Mutating a minibinder against a cupin protein

The target is a cupin domain-containing protein, or possibly one domain of it. The binding site is a largely hydrophobic beta-sheet face, together with an exposed strand edge and residues near both ends of the chain.

Target sequence: MRHGTMVLRYYAPKGGVDLQTPHEQDEVYIVASGTGWFVNGVNRVPFAPGDVLFAPAGAVHRFEEFTSDFATWVVFYGPKGGEQP

Starting 80-residue minibinder: SEEEERLFREFLEAGREFKRKFPERGEVVVIKVGAEALRALEGDEEEVDFEMEDKSPERRRIARRFLRALLRLIRLLKSQ

Structure prediction before any mutation:
């Protein structure tokens, strides 16, 4: 049974700046190309192609210092406010 | 289809288990899989290996379940 609206996107921000804002759904990424840092508040984690990145709904996150060839698949899923564990 | 609904449900169930066990002190989680994940998205379904700093067999099993479900889901969505 489906929960909320599930969306698959291919995200490749230009100009080295990630301007997205927190989403109301849970998000999971698979890095397609490039390297950089996945940032959540004070947590800063490096990523590489094929890495899987999870951001729970409402978490403040952004991509920083990523290479010009950075691209990732992302799935937004579940209800507004995210799945309850 | 019924098969699609089963795959979505498994993804959601695996994701809930993952969310229960993994986001500890930080809100985001990283799983280091690498090229095998990318190849799985493009080809036949295969088990993928991955590396985690956490050596717990339970947490590795949970992450593997979520990863498998995620890869199958993306392949399904891409095929439509």
């Amino acid at each position: 049974m489906r929960h909320g609206t599930m969306v698959l996107r291919y995200y490749a921000p230009k100009g080295g700046v990630d301007l997205q804002t927190p989403h109301e759904q849970d998000e999971v990424y698979i890095v397609a190309s490039g390297t950089g840092w996945f940032v959540n508040g004070v947590n800063r984690v490096p990523f590489a192609p094929g890495d899987v990145l999870f951001a729970p709904a409402g978490a403040v996150h952004r991509f920083e210092e990523f290479t010009s060839d950075f691209a990732t698949w992302v799935v937004f899923y579940g209800p507004k406010g995210g799945e309850q564990p | 289809s019924e098969e699609e609904e089963r795959l979505f449900r498994e993804f959601l169930e695996a994701g809930r288990e993952f969310k229960r066990k993994f986001p500890e002190r930080g809100e985001v989680v990283v799983i280091k899989v690498g090229a095998e994940a990318l190849r799985a998205l493009e080809g036949d379904e295969e088990e993928v290996d991955f590396e985690m700093e956490d050596k717990s067999p339970e947490r590795r099993r949970i992450a593997r379940r979520f990863l498998r479900a995620l890869l199958r889901l993306i392949r399904l969505l891409k095929s439509q």

The binder lays three helices against this site and pairs a short strand with the backbone of target Val52 and Phe54. All structures and outcomes here are computed, not measured in a laboratory. Each candidate is made from the incumbent, the best design so far, and its mutations are kept only if predicted binding improves.

1. Do V33A and I74V make a better binder? Binder loop residue Val33 only grazes target Gly50 to Val52, while Ile74 in helix 3 rests on target Leu8 and Val75. No, the two designs are predicted to be on par, and the starting design stays. Ala33 makes a backbone hydrogen bond with target Gly50, and Val74 trades target Val75 for Ile30. Small gains and losses may cancel.

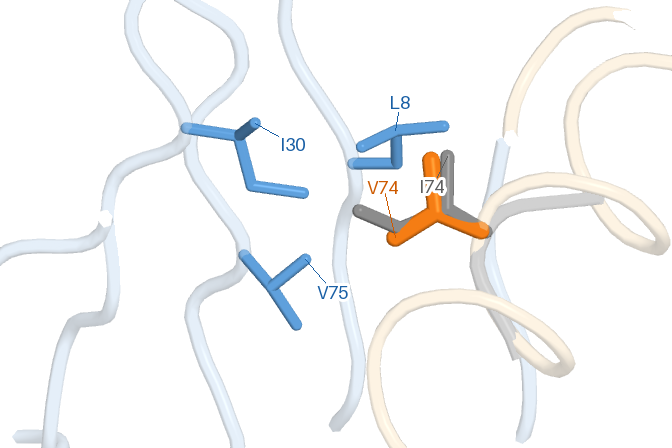
I74V is shown with the old side chain gray, the new one orange, and target Leu8, Ile30 and Val75 blue. Each close-up shows one of several predicted models, with close polar atoms joined by dashes; the text follows the consensus of the predictions, so the two can differ.

2. Does the E4L, K78I candidate gain or lose affinity? Binder Glu4 in helix 1 has no steady partner, and Lys78 in helix 3 lies against target Trp73. It gains predicted affinity and becomes the incumbent. Leu4 reaches target His3, while Ile78 keeps the tryptophan contact. Nonpolar side chains may suit these rings better than charged ones, though neither mutation can be credited alone.

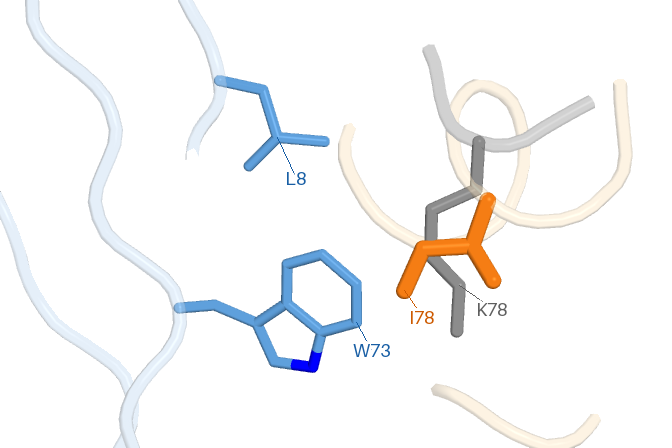
K78I is shown beside target Leu8 and Trp73.

3. Are V28T and I74V likely to raise or lower affinity? Binder loop residue Val28 touches target Phe38, Asn40 and Ala55, and binder Ile74 now meets target Ile30 and Val75. A gain is predicted, and both mutations carry forward. Thr28 keeps valine's contacts and adds a hydrogen bond to target Asn40, while Val74 sits on target Leu8 and Ile30. Since I74V brought no net gain in candidate 1, threonine's hydroxyl is the likelier cause.

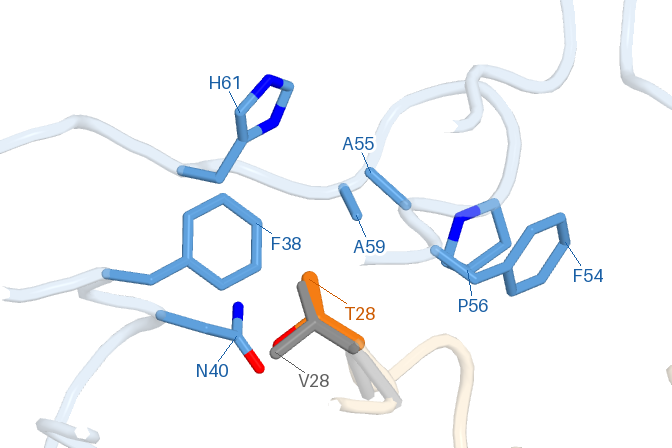
V28T appears among target Phe38, Asn40, Ala55 and their neighbors.

4. What happens to binding with R9F and R16Y, both in helix 1? Binder Arg9 has no lasting target contact, whereas Arg16 forms a salt bridge with target Glu83. Predicted binding decreases. Phe9 finds no partner, and Tyr16 merely brushes target Glu83 and Pro85. Losing the charge pair probably explains the decline.

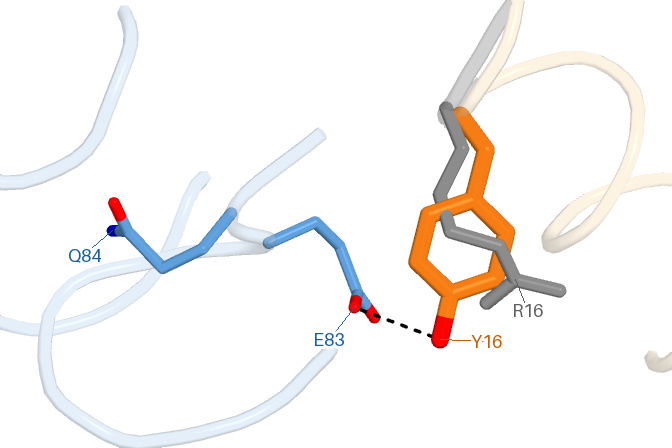
R16Y is shown near target Glu83 and Gln84.

5. Is the R9Q, G34S candidate a better binder than the incumbent? Binder Arg9 makes no steady contact, while loop residue Gly34 shares a backbone hydrogen bond with target Gly50. No, it is predicted to be far poorer. No reliable bound arrangement emerges, so new contacts cannot be read. The loop may need glycine's small size or backbone freedom.

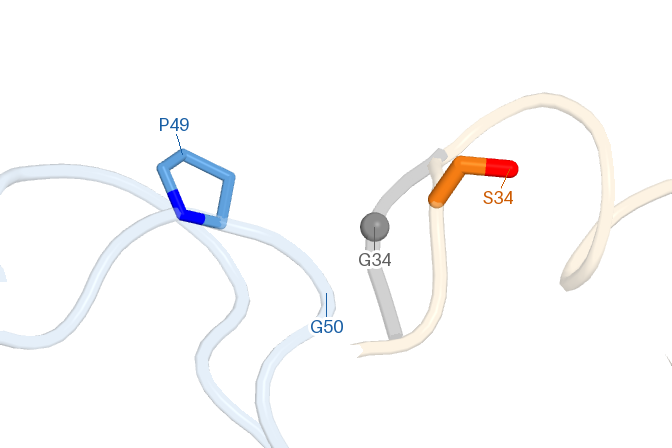
G34S is shown with target Pro49 and Gly50.

6. Is affinity gained or lost with F18I and F66M? Binder Phe18 in helix 1 leans on target Phe54, and Phe66 in helix 3 on target Val28. Predicted affinity falls sharply. Ile18 loses touch with the target, and although Met66 reaches target Phe54, binder Lys19 and Pro23 both leave that ring. The phenylalanines may hold this hydrophobic cluster together.

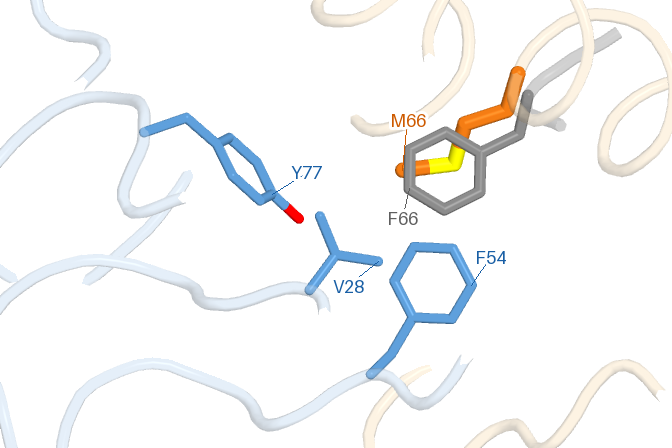
F66M appears with target Val28, Phe54 and Tyr77.

7. Is the K32G, L77M candidate likely to gain or lose affinity? Binder loop residue Lys32 forms a salt bridge with target Asp51 and a hydrogen bond to the target's Pro46 backbone; Leu77 in helix 3 touches target Met6 and Leu8. It is expected to lose affinity. Gly32 gives up both polar links, which apparently outweighs Met77's added reach to target Met1 and Arg2.

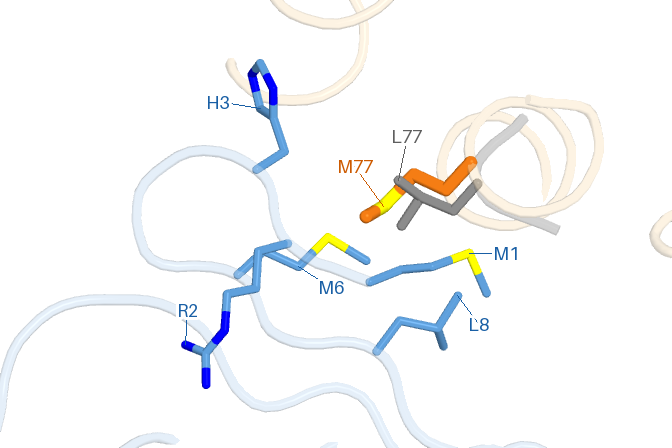
L77M is shown with target Met1, Arg2, His3, Met6 and Leu8.

8. What happens to binding when L67I accompanies L77M? In the binder's third helix, Leu67 contacts target Val52, and Leu77 target Met6 and Leu8. Predicted binding increases, making this the incumbent. Ile67 keeps its partner, Met77 again adds target Met1 and Arg2, and binder Leu71 picks up target Ile30. Methionine's long, flexible chain plausibly helps, though Ile67 may contribute. This also points to K32G as the liability in candidate 7.

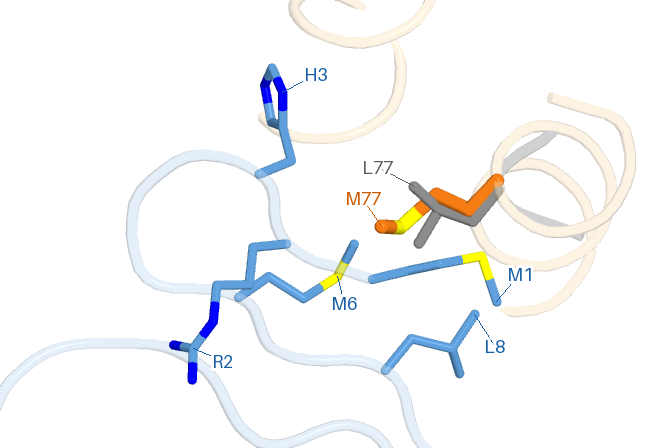
Target Met1, Arg2, His3, Met6 and Leu8 are drawn around L77M.

9. Do F18N and I78V improve on the incumbent? Binder Phe18 rests against target Phe54, and binder Ile78 against target Trp73. No, modelled binding is much weaker. Val78 retains its contact, but Asn18 has none, and binder Lys19 and Pro23 again leave target Phe54. The parallel with candidate 6 suggests that position 18 needs a large hydrophobic ring.

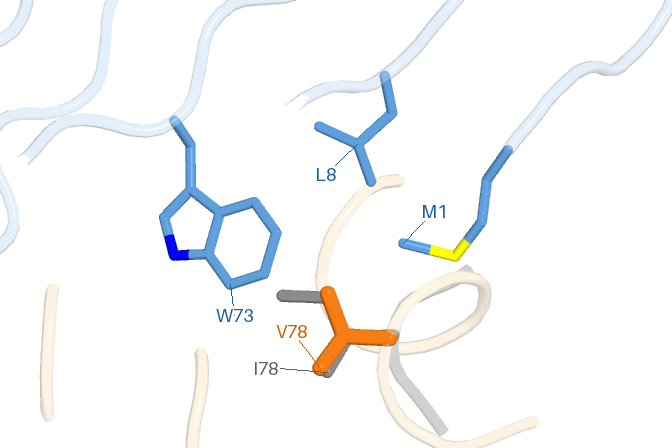
I78V is shown near target Met1, Leu8 and Trp73.

10. Does the K32R, G34S candidate gain or lose affinity? Binder Lys32 engages target Asp51 and the Pro46 backbone, while binder Gly34 bonds to target Gly50. It suffers a large predicted loss. Arg32 preserves the salt bridge but not the hydrogen bond, and Ser34 has no steady contact, its neighbor Val33 bonding to target Gly50 instead. Serine may distort the loop, although arginine could share the blame.

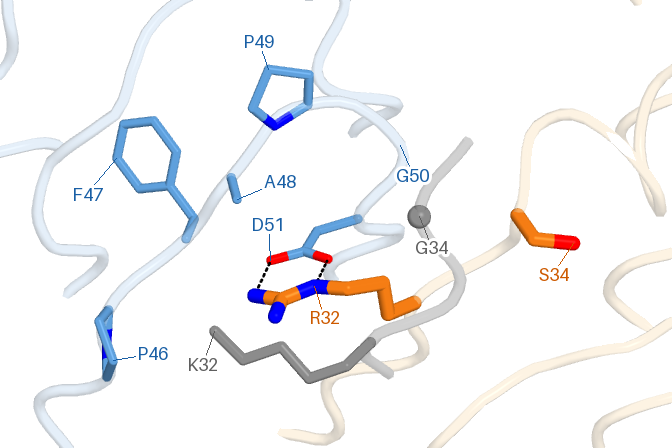
K32R and G34S are shown along target Pro46 through Asp51.

11. Are F8E and P23F likely to strengthen or weaken binding? Binder Phe8 in helix 1 covers target His3 and Met6, and loop residue Pro23 touches target Phe54. Much weaker binding is expected. Yet Glu8 keeps both partners and hydrogen-bonds to the histidine, while Phe23 adds target Pro56. These contacts do not explain the drop; placing a charge beside methionine or losing proline's rigidity might.

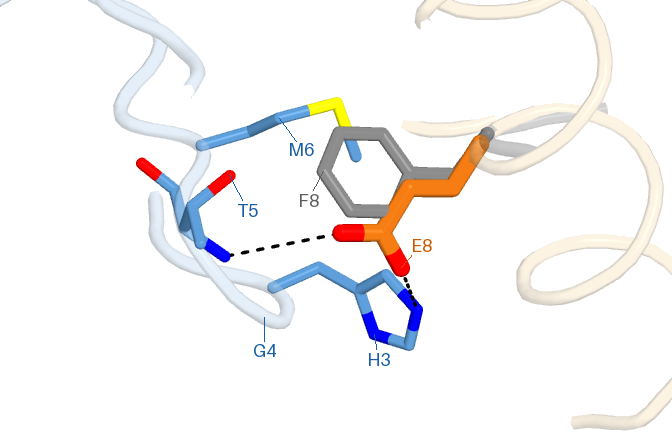
F8E appears beside target His3, Gly4, Thr5 and Met6.

12. How does binding respond to L38A and L41F in helix 2? Binder Leu38 lies over target Pro49 and Gly50, and binder Leu41 meets target Ile30. Predicted binding decreases steeply. Ala38 loses its contacts, and Phe41 only skims target Ile30 and Trp73. Alanine is probably too short, and the rigid ring may fit poorly where leucine sat.

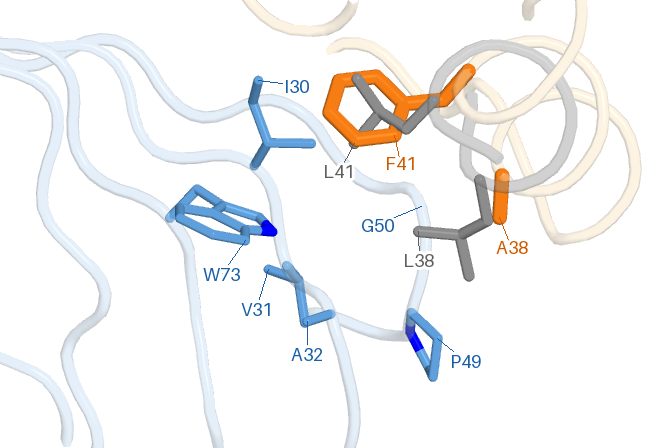
L38A and L41F are shown with target residues including Ile30, Pro49, Gly50 and Trp73.

13. Is the R16D, F66I version the better binder? Binder Arg16 pairs with target Glu83, and binder Phe66 spans target Val28 and Phe54. No, it is predicted to be far poorer. It cannot be placed on the target with confidence, so any explanation is tentative. Aspartate could repel the glutamate, while isoleucine could leave a gap over the sheet.

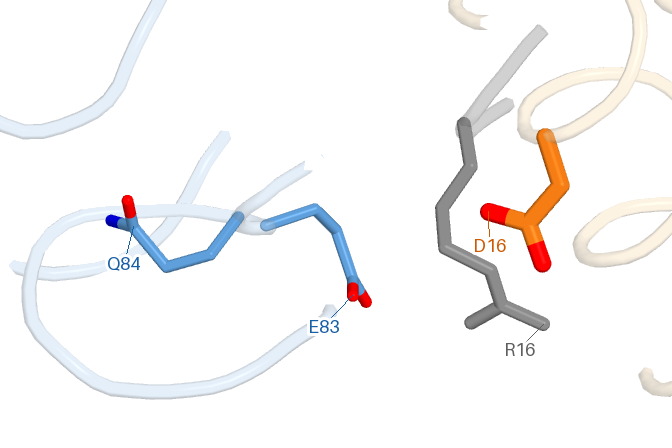
R16D is shown with target Glu83 and Gln84.

14. Do F11L and V29Q bring a gain or a loss of affinity? Binder Phe11 in helix 1 contacts target Val75 and Tyr77, while strand residue Val29 touches target Phe54 and pairs with its backbone. They bring a large computed loss. Leu11 keeps only the tyrosine contact, and Gln29 retains both of valine's interactions. Reduced hydrophobic coverage, or losing valine's preference for strands, may be responsible.

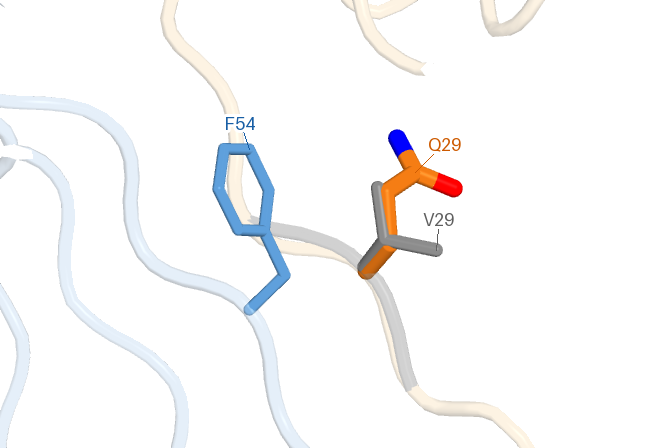
V29Q appears next to target Phe54.

15. Is affinity likely to rise or fall with F8I and K19G? Binder Phe8 sits on target His3 and Met6. Lys19, also in helix 1, forms a salt bridge with target Asp26, bonds to the target's Glu83 backbone and touches its Phe54 and Pro85. Affinity is expected to fall greatly. Ile8 keeps both partners, but Gly19 only grazes target Glu83. Removing lysine's network is the most apparent cause.

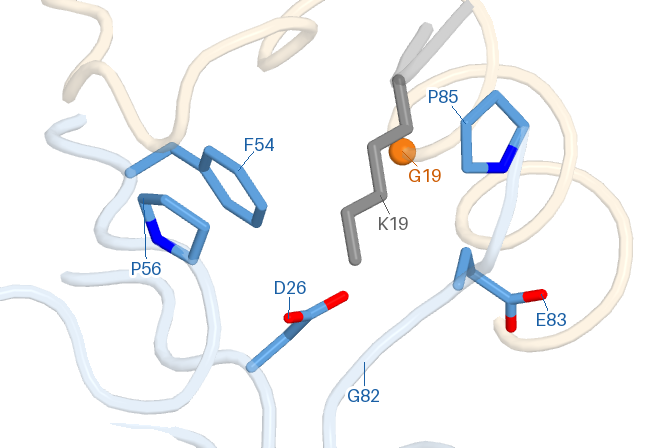
K19G is shown among target residues including Asp26, Phe54, Glu83 and Pro85.

16. What do V29W and I31M do to binding? In the binder's strand, Val29 and Ile31 pair with the backbone of target Phe54 and Val52, respectively. Predicted binding decreases. Both pairings survive and Met31 adds side-chain contact with target Val52, but binder Pro23 leaves target Phe54 and binder Thr28 loses a hydrogen bond to target Asn40. Longer side chains may nudge their neighbors out of place.

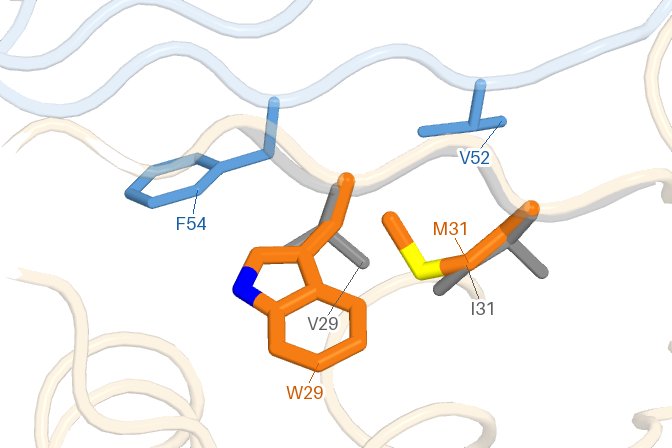
V29W and I31M are shown with target Val52 and Phe54.

17. Would F8I with G34I bind better than the incumbent? Binder Phe8 touches target His3 and Met6, and binder Gly34 bonds to the backbone of target Gly50. No, predicted binding is far poorer. Ile8 keeps its partners, but Ile34 loses the bond. This fits a need for glycine in the loop, although F8I may carry its own cost.

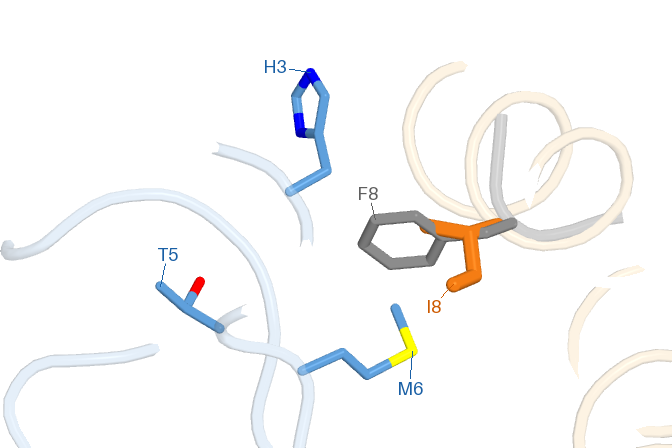
F8I appears beside target His3, Thr5 and Met6.

18. Does the R20Y, I31M candidate gain or lose affinity? Binder Arg20 in helix 1 lies against target Pro85, and binder Ile31 pairs with target Val52. Predicted affinity drops heavily, and no dependable complex emerges. Because I31M preserved strand pairing in candidate 16, suspicion falls on R20Y or the combination, but there are no contacts to show why.

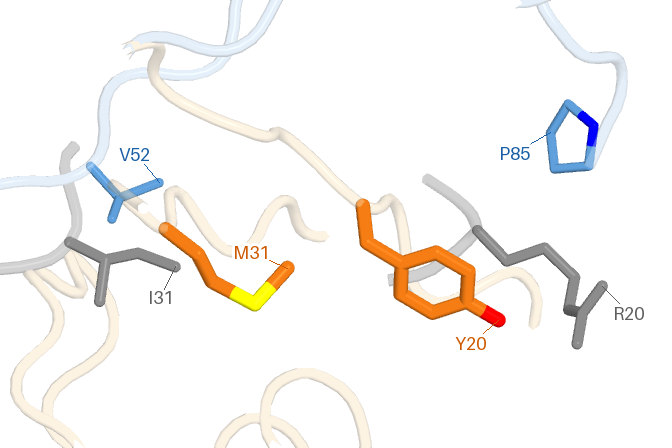
R20Y and I31M are overlaid on the incumbent's pose, with target Val52 and Pro85 drawn.

The best design overall is candidate 8, which carries E4L, V28T, L67I, I74V, L77M and K78I. Its interface is modelled with confidence, and it is predicted to bind far better than the starting design.

Final sequence: SEELERLFREFLEAGREFKRKFPERGETVVIKVGAEALRALEGDEEEVDFEMEDKSPERRRIARRFIRALLRLVRLMISQ

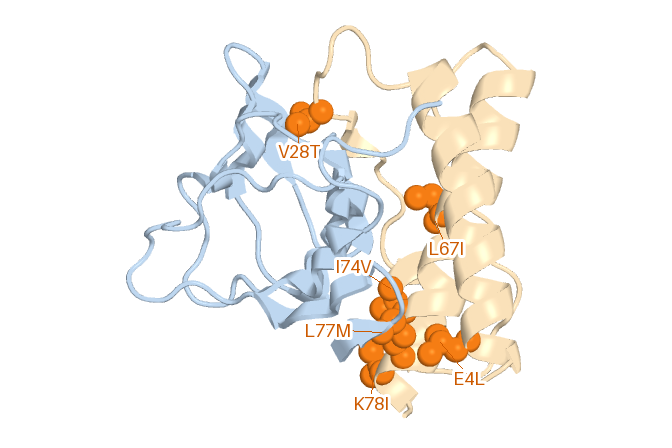
The whole final complex shows the target in pale blue, the binder in pale orange, and side chains that differ from the start as orange spheres.

What does this target want from a binder? Along the strand edge, the predictions favor backbone pairing through beta-branched binder Val29 and Ile31, followed by Gly34 against target Gly50. They also favor well-placed polar partners: binder Thr28 for target Asn40, and positively charged binder Arg16, Lys19 and Lys32 for target Glu83, Asp26 and Asp51, respectively.

Across the sheet, they favor aromatic binder residues at 8, 11, 18 and 66, covering target Met6, Tyr77, Phe54 and Val28, with leucines at binder positions 38 and 41. Binder Leu4, Ile67, Val74, Met77 and Ile78 complete the nonpolar surface, reaching the target's N-terminus, Ile30, Val52 and Trp73.

The predictions argue against replacing binder Gly34, shrinking those aromatics, removing or reversing the positive charges, or crowding the strand, and they suggest leaving binder Arg20 and Pro23 alone. Since every candidate carries a pair of mutations, these preferences are inferences, best supported where different substitutions agree, as at binder positions 8, 18 and 34.